Student: The surface this binder covers on the perlucin-like protein from Haliotis combines strands, loops and the face of a helix, with hydrophobic side chains lying beside charged ones. The binder is a nanobody of 118 residues, and both chains are numbered sequentially, without an antibody scheme.

The target is: MFSLKVLVIMCSMFGTAVGECPSGYLRHEESCYALIYIKASWAEAAVYCQAVGAHLAYVETASEQNFLEGLLGRSSSSLSTGYVWLGAIEYLVRGEWQWGFKGGKVVQTWWNPGSPEYISKNGERQACLTLTRSLGFKWNDEFCDVRHNFICETDAAEPGSLVG

The starting nanobody is: EVQLVESGGGLVQAGGSLRLSCAASGFTFKYTLVGWYRQAPGKQRVVVASILLEFITDYPDSVKGRFTISRDNAKNTVYLQMNSLKPEDTAVYYCAKYDVFSPDLSHWGQGTQVTVSS

Here is the predicted structure of the unmutated complex.
Amino acid sequence: MFSLKVLVIMCSMFGTAVGECPSGYLRHEESCYALIYIKASWAEAAVYCQAVGAHLAYVETASEQNFLEGLLGRSSSSLSTGYVWLGAIEYLVRGEWQWGFKGGKVVQTWWNPGSPEYISKNGERQACLTLTRSLGFKWNDEFCDVRHNFICETDAAEPGSLVG
Amino acid sequence: EVQLVESGGGLVQAGGSLRLSCAASGFTFKYTLVGWYRQAPGKQRVVVASILLEFITDYPDSVKGRFTISRDNAKNTVYLQMNSLKPEDTAVYYCAKYDVFSPDLSHWGQGTQVTVSS
């Protein structure tokens, strides 16, 4: 038999829906995603997502990739550029991509043909991950200081755990 | 209710400077994208500056290097410093609030006139 504390928690969750997303986010499985219509560098986008309780989006499964392709396909004409930031960066070992600093190694990928290009310019190279509109929002490497729209992701968390 | 109130417009000679202010209320200012638009007579309203947080800024090439947007979150105020003004900068300047989840503006103020004489 559940204690009174457990029952109160369950009643609160029943009254507000379990696993809600913050306003402006769309749910897919256990995560919430939002397209942010501001152009920012990769680092600026990462800081913004963190400031609102999220992170730049990770894509670890085909289901997530397909979801984001659909989301961006529906929003395609409203994007500021032909690219959208994701949370992967190549910074420790050449050729090895990582989801942020804590998200783990990128294992499964959806690169555009010929990507990653690893083009270098002025001592900097393409080391940040985008989704590319022209090829159905598959992956491309990009110079991290270029400004694009971006996707924030957070867990579909308990009601009231995110600032909307 | 959302309110955006512009001030600081006026007449200035070419090469001069002007600082616009926008007092904001009725929304969570700190995390909201805010900016400045202008509309010259007979022209479409166009963006001239936007700011998110205190450092994510954007400008069109026509004003880059001359205009600087900033904000004071303690005062709920956004500023536009306009330097090296040209007659082509003559317009009504509007403060605006964006919805970061949409490409569209959500609110703007009544505007303040800036006139740059040659």

How should I read the comparisons?

Tutor: The structures are computed, and every effect on binding reflects a calculated interface score rather than a measurement. Each variant is made from the best design so far and compared with it.

Student: What does S102Y do in the binder's CDR3 loop?

Tutor: It comes out behind in the prediction, so the starting design stays. Serine only grazes target Y37, and with tyrosine the binder cannot be placed reliably, which leaves no contacts to explain the result.

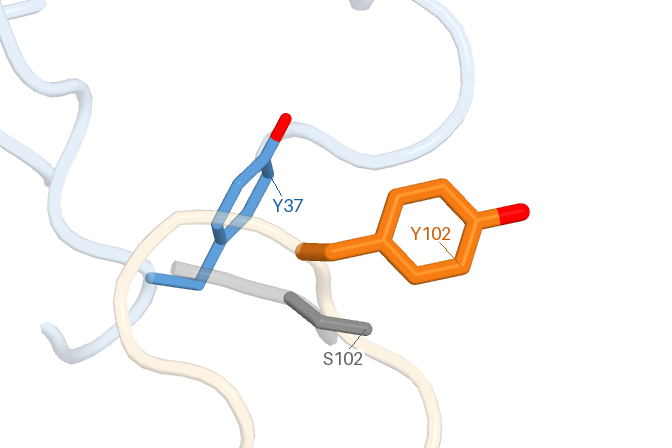
S102Y beside target Y37, with the old side chain in gray, the new one in orange and target residues in blue. Throughout, dashed lines are the polar contacts of just the one model drawn; the description keeps to bonds found in a majority of the models.

Student: And L52I, in CDR2?

Tutor: The two are about level by the score, and leucine stays. Either side chain rests against target I38 and Y48, so this hydrophobic patch seems to accept different branching at the same size. Binder Y31 loses its contact with target V52 at no evident cost.

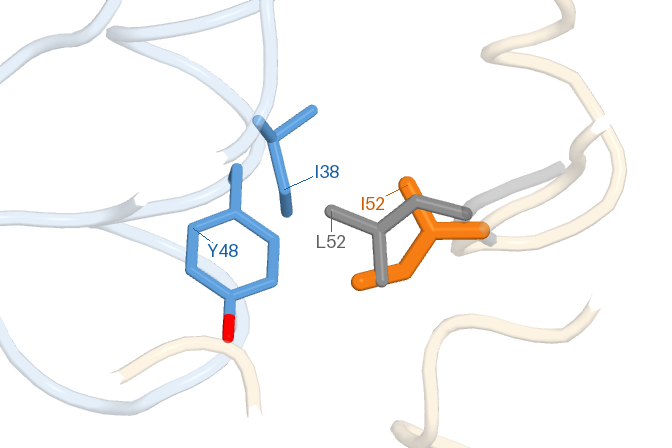
L52I with target I38 and Y48.

Student: What about F101S, in CDR3?

Tutor: The modelled interface improves greatly, and this becomes the best design so far. Phenylalanine lies against target G24, Y25, A34 and I36, whereas serine hydrogen-bonds to the backbone of target G24 and L35.

Other contacts shift too. Binder Y31 gains a backbone hydrogen bond to target Y48, and binder I56 gains packing against target I38 and A40. Binder V100 gives up its packing against target I36 and I38 and its backbone hydrogen bond with target Y37. Removing the ring may let the whole binder settle differently.

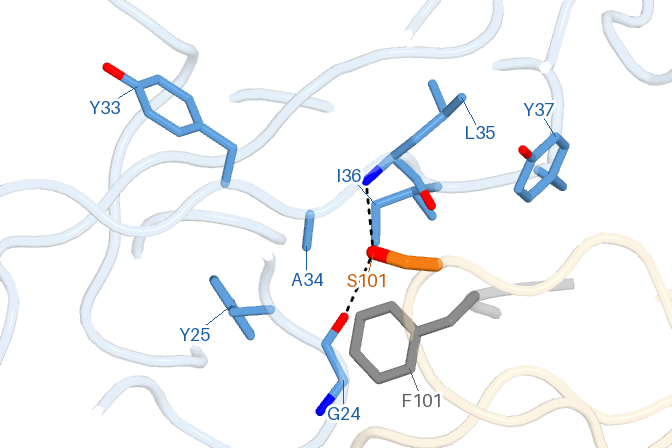
F101S with target G24, Y25 and the stretch from Y33 to Y37.

Student: With S101 in place, how does I56W in CDR2 fare?

Tutor: It is a far poorer predicted binder, and isoleucine is kept. Isoleucine fits against target I38, A40 and E44, while the tryptophan variant has no dependable placement. The double ring is plausibly too big for that space.

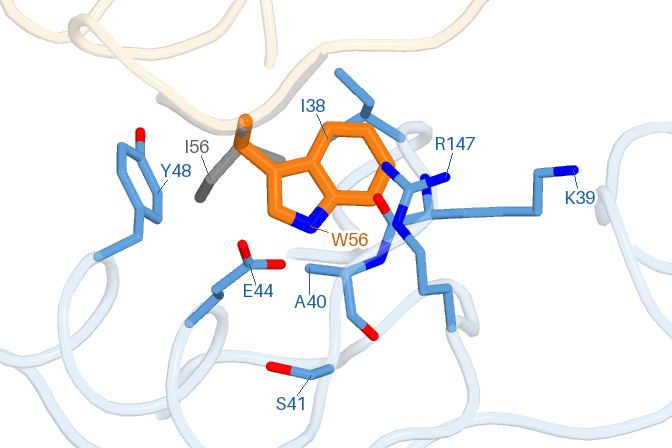
I56W laid onto the earlier design's pose, among target residues including I38, A40 and E44.

Student: What happens with L52F in the same loop?

Tutor: It is predicted to destabilize the complex severely, so leucine remains. Leucine meets target I38 and Y48, but with phenylalanine the binding arrangement is uncertain. Since isoleucine is tolerated, the ring's size or shape is the likely trouble.

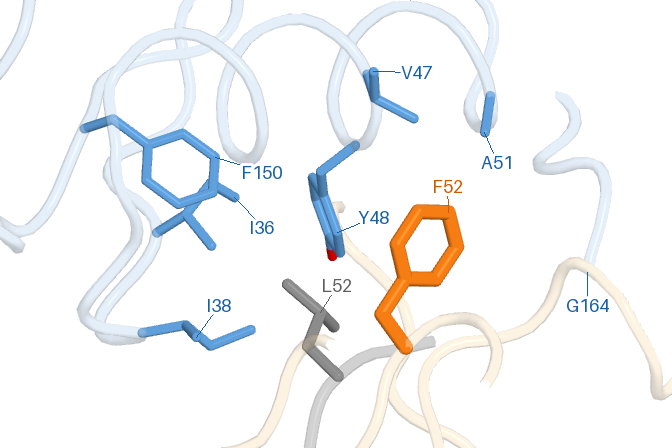
L52F amid target residues including I36, I38, Y48 and A51.

Student: And S101G, back in CDR3?

Tutor: Glycine is superior by the score and is carried forward. Serine's hydrogen bonds to target G24 and L35 disappear, leaving only faint contact with those residues and target Y37. The backbone bond from binder Y31 to target Y48 goes too.

Lost bonds do not explain a gain. Still, the order of phenylalanine, serine and glycine suggests that smallness matters more here than hydrogen bonding. Glycine may also permit a backbone shape that suits the loop.

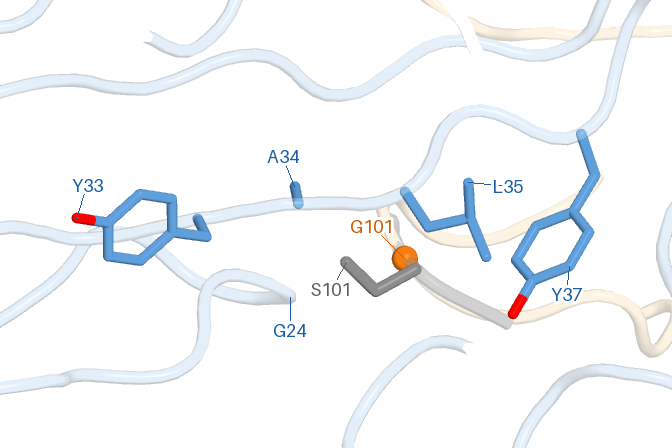
S101G near target G24, Y33, A34, L35 and Y37.

Student: How about P103I, further along CDR3?

Tutor: The modelled interface deteriorates, and proline is retained. Both residues sit against target Y37 and S78, so the contacts offer no reason. Proline restricts the backbone and may hold the loop in a useful shape.

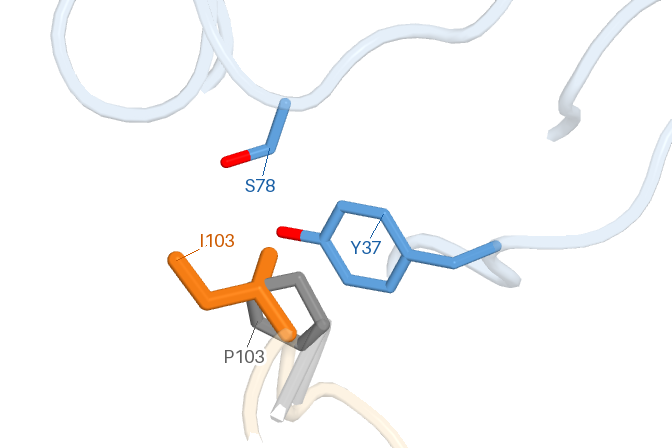
P103I with target Y37 and S78.

Student: What does Y31N do in CDR1?

Tutor: The prediction hardly moves, and tyrosine stays. The smaller, polar asparagine touches target V52 as tyrosine does, which suggests that this contact needs no aromatic ring.

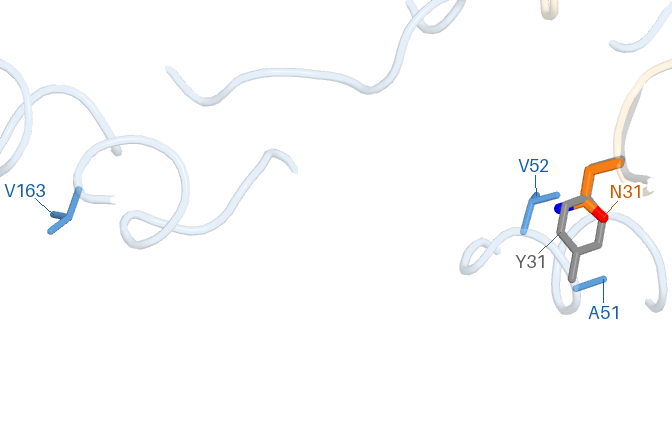
Y31N with target A51, V52 and V163.

Student: And L105P, in CDR3?

Tutor: It comes out ahead in the prediction and becomes the best design so far. Neither leucine nor proline keeps any consistent contact with the target, so the effect is presumably indirect. Proline might restrain CDR3 in a conformation suited to the complex.

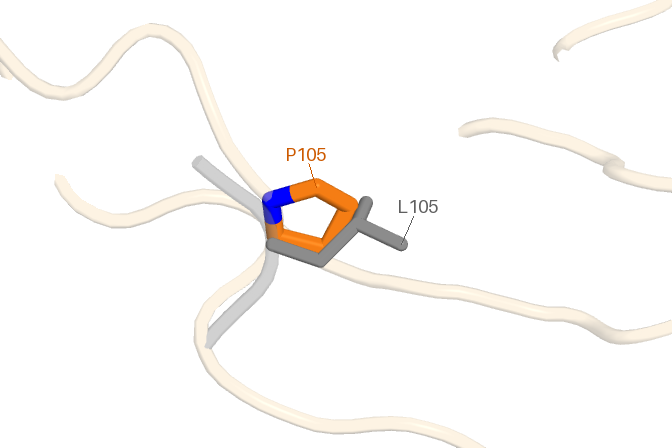
L105P, with no target residue near enough to be drawn.

Student: With G101 and P105 in place, what comes of D58E in CDR2?

Tutor: It is essentially a tie by the score, so aspartate stays. Aspartate lies against target I38 and K39 and forms salt bridges with target K39 and R147. The longer glutamate keeps the packing and the K39 bridge, but exchanges the R147 bridge for a hydrogen bond to the K39 backbone. The loss and gain may cancel.

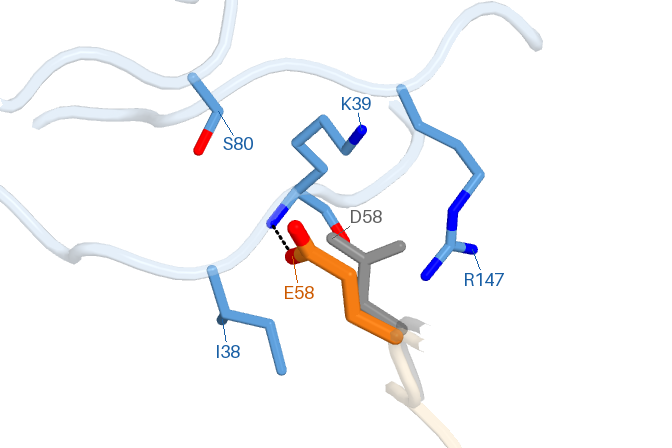
D58E with target I38, K39, S80 and R147.

Student: What about S102G, in CDR3?

Tutor: Predicted binding is about the same, and serine remains. Both residues only brush target Y37, so the serine hydroxyl appears to add little.

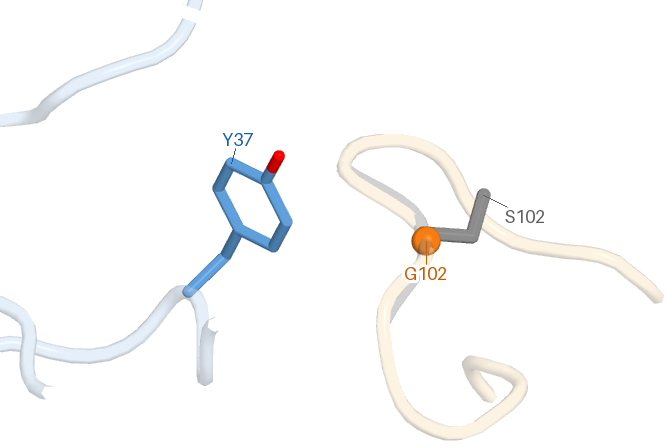
S102G beside target Y37.

Student: How does L52F in CDR2 fare on the present design?

Tutor: It is far inferior by the score, and leucine is kept again. Where leucine bridges target I38 and Y48, phenylalanine meets Y48 and A51 and leaves I38. Elsewhere, binder Y31 parts from target V52, binder L53 from target Y48, and binder F55 from target E44. The ring seems to push its neighbours off the helix, so a larger hydrophobic side chain can cost packing overall.

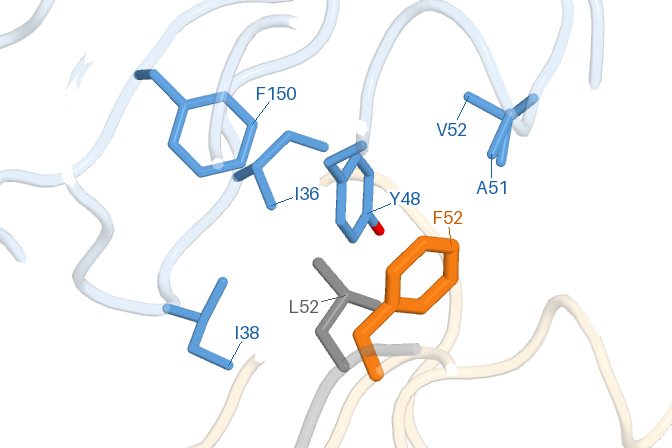
L52F with target I36, I38, Y48, A51, V52 and F150.

Student: And S102V, in CDR3?

Tutor: The modelled interface neither improves nor deteriorates appreciably, so serine stays. Valine skims target Y37 just as serine does, probably burying too little surface for its hydrophobicity to count.

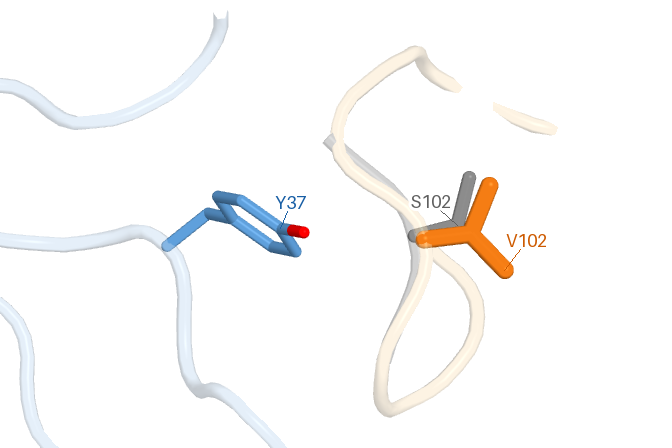
S102V beside target Y37.

Student: What does L53V do in CDR2?

Tutor: It comes out roughly even in the prediction and is not carried forward. The shorter valine still reaches target Y48, as leucine does. Binder Y31 also gains packing and a backbone hydrogen bond with that tyrosine, which shows that added contacts need not make a better predicted binder.

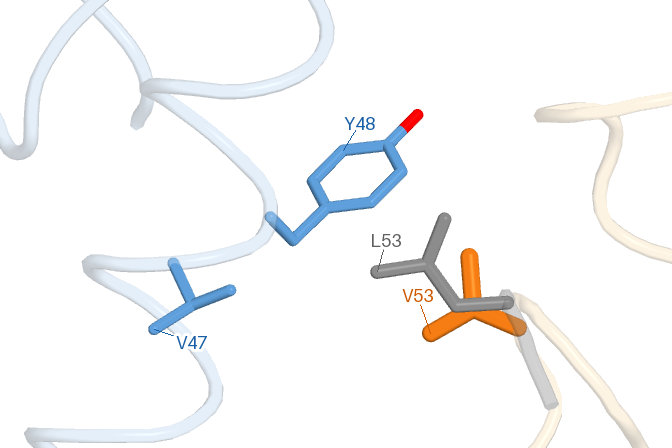
L53V with target V47 and Y48.

Student: And L53M at the same position?

Tutor: Methionine is comparable by the score, and leucine remains. Its flexible chain leans on target Y48 too, so this spot appears to accept several aliphatic shapes.

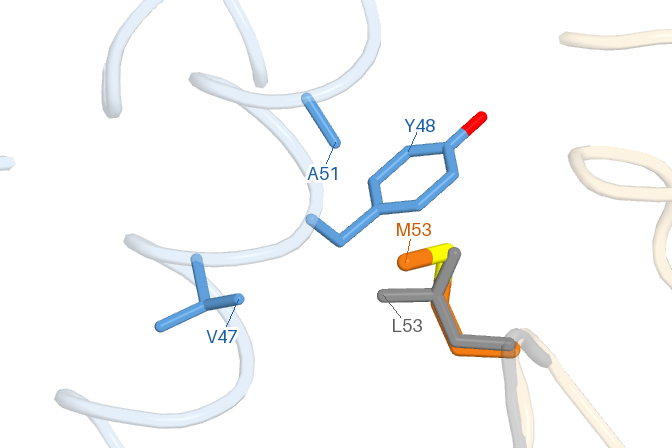
L53M with target V47, Y48 and A51.

Student: What happens when S102R puts a charge into CDR3?

Tutor: The predicted stability of the complex is little changed, and serine is kept. Like serine, arginine makes only glancing contact with target Y37. Its charged end may simply stay in solvent.

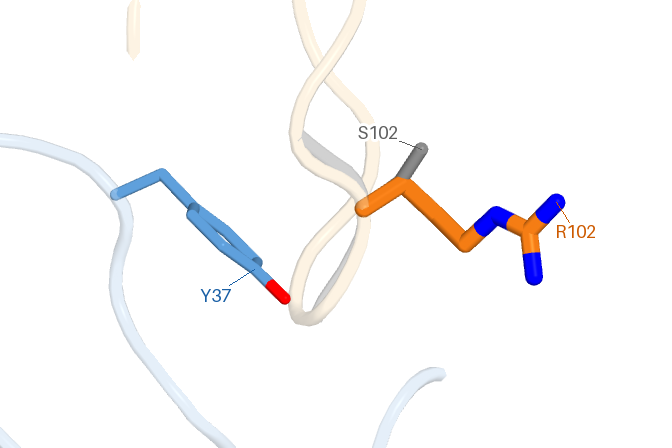
S102R beside target Y37.

Student: How about L33Q, in CDR1?

Tutor: It is about as good a predicted binder, so leucine stays. Both residues rest against target I38. Glutamine has a polar tip, but its methylene groups may supply what packing is needed.

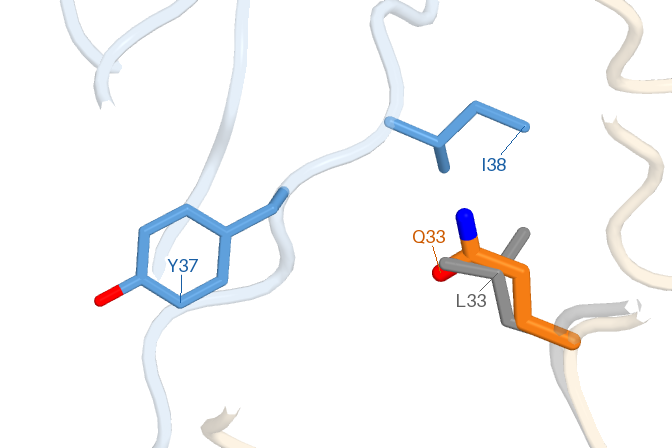
L33Q with target Y37 and I38.

Student: And S102Y in CDR3, on the present design?

Tutor: This time it is about level in the prediction, and serine remains. Tyrosine, like serine, scarcely meets target Y37. The same substitution falls behind on the starting design, which differs at binder positions 101 and 105. Its effect therefore seems to depend on the surrounding loop, though nothing separates the roles of those two positions.

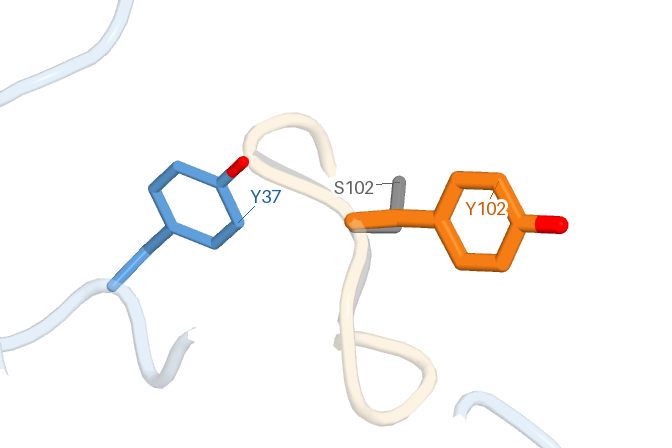
S102Y beside target Y37.

Student: Which design is best overall?

Tutor: The one carrying F101G, reached by way of serine, and L105P. It is far superior to the start by the score, and its interface is predicted with confidence.

Its sequence is: EVQLVESGGGLVQAGGSLRLSCAASGFTFKYTLVGWYRQAPGKQRVVVASILLEFITDYPDSVKGRFTISRDNAKNTVYLQMNSLKPEDTAVYYCAKYDVGSPDPSHWGQGTQVTVSS

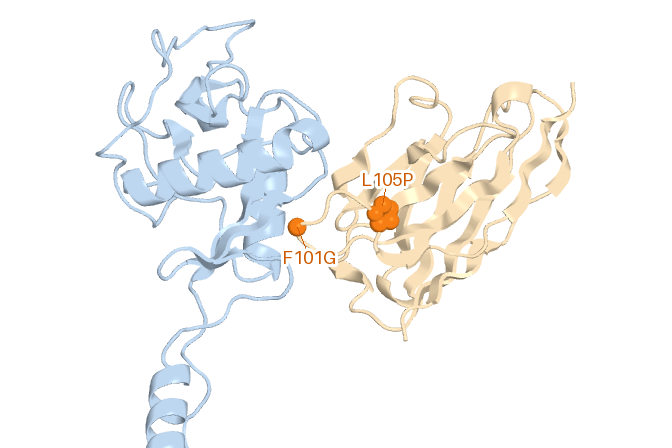
The whole final complex, with the target in pale blue, the binder in pale orange and the side chains that differ from the start as orange spheres.

Student: So what does this target want from a binder?

Tutor: The predictions favor a CDR2 that covers target I38 and the neighbouring helix with hydrophobic side chains. Binder L52 spans target I38 and Y48, binder I56 fits against target I38, A40 and E44, and binder F55 covers target E44 and V47. Medium aliphatic residues suit binder positions 52 and 56, while leucine, valine or methionine serves at 53. Alongside, an acidic residue at binder position 58 pairs with target K39, and binder T57 makes a backbone hydrogen bond to target R147.

In CDR3, they favor a very small residue at 101, with glycine ahead of serine, and prolines at 103 and 105. That loop sets binder V100 against target G24 and Y25, and binder P103 against target Y37 and S78. Binder positions 31 and 33 accept the polar replacements tried, and 102 is permissive once G101 and P105 are present. What the predictions disfavor most is aromatic bulk at binder positions 52, 56 and 101.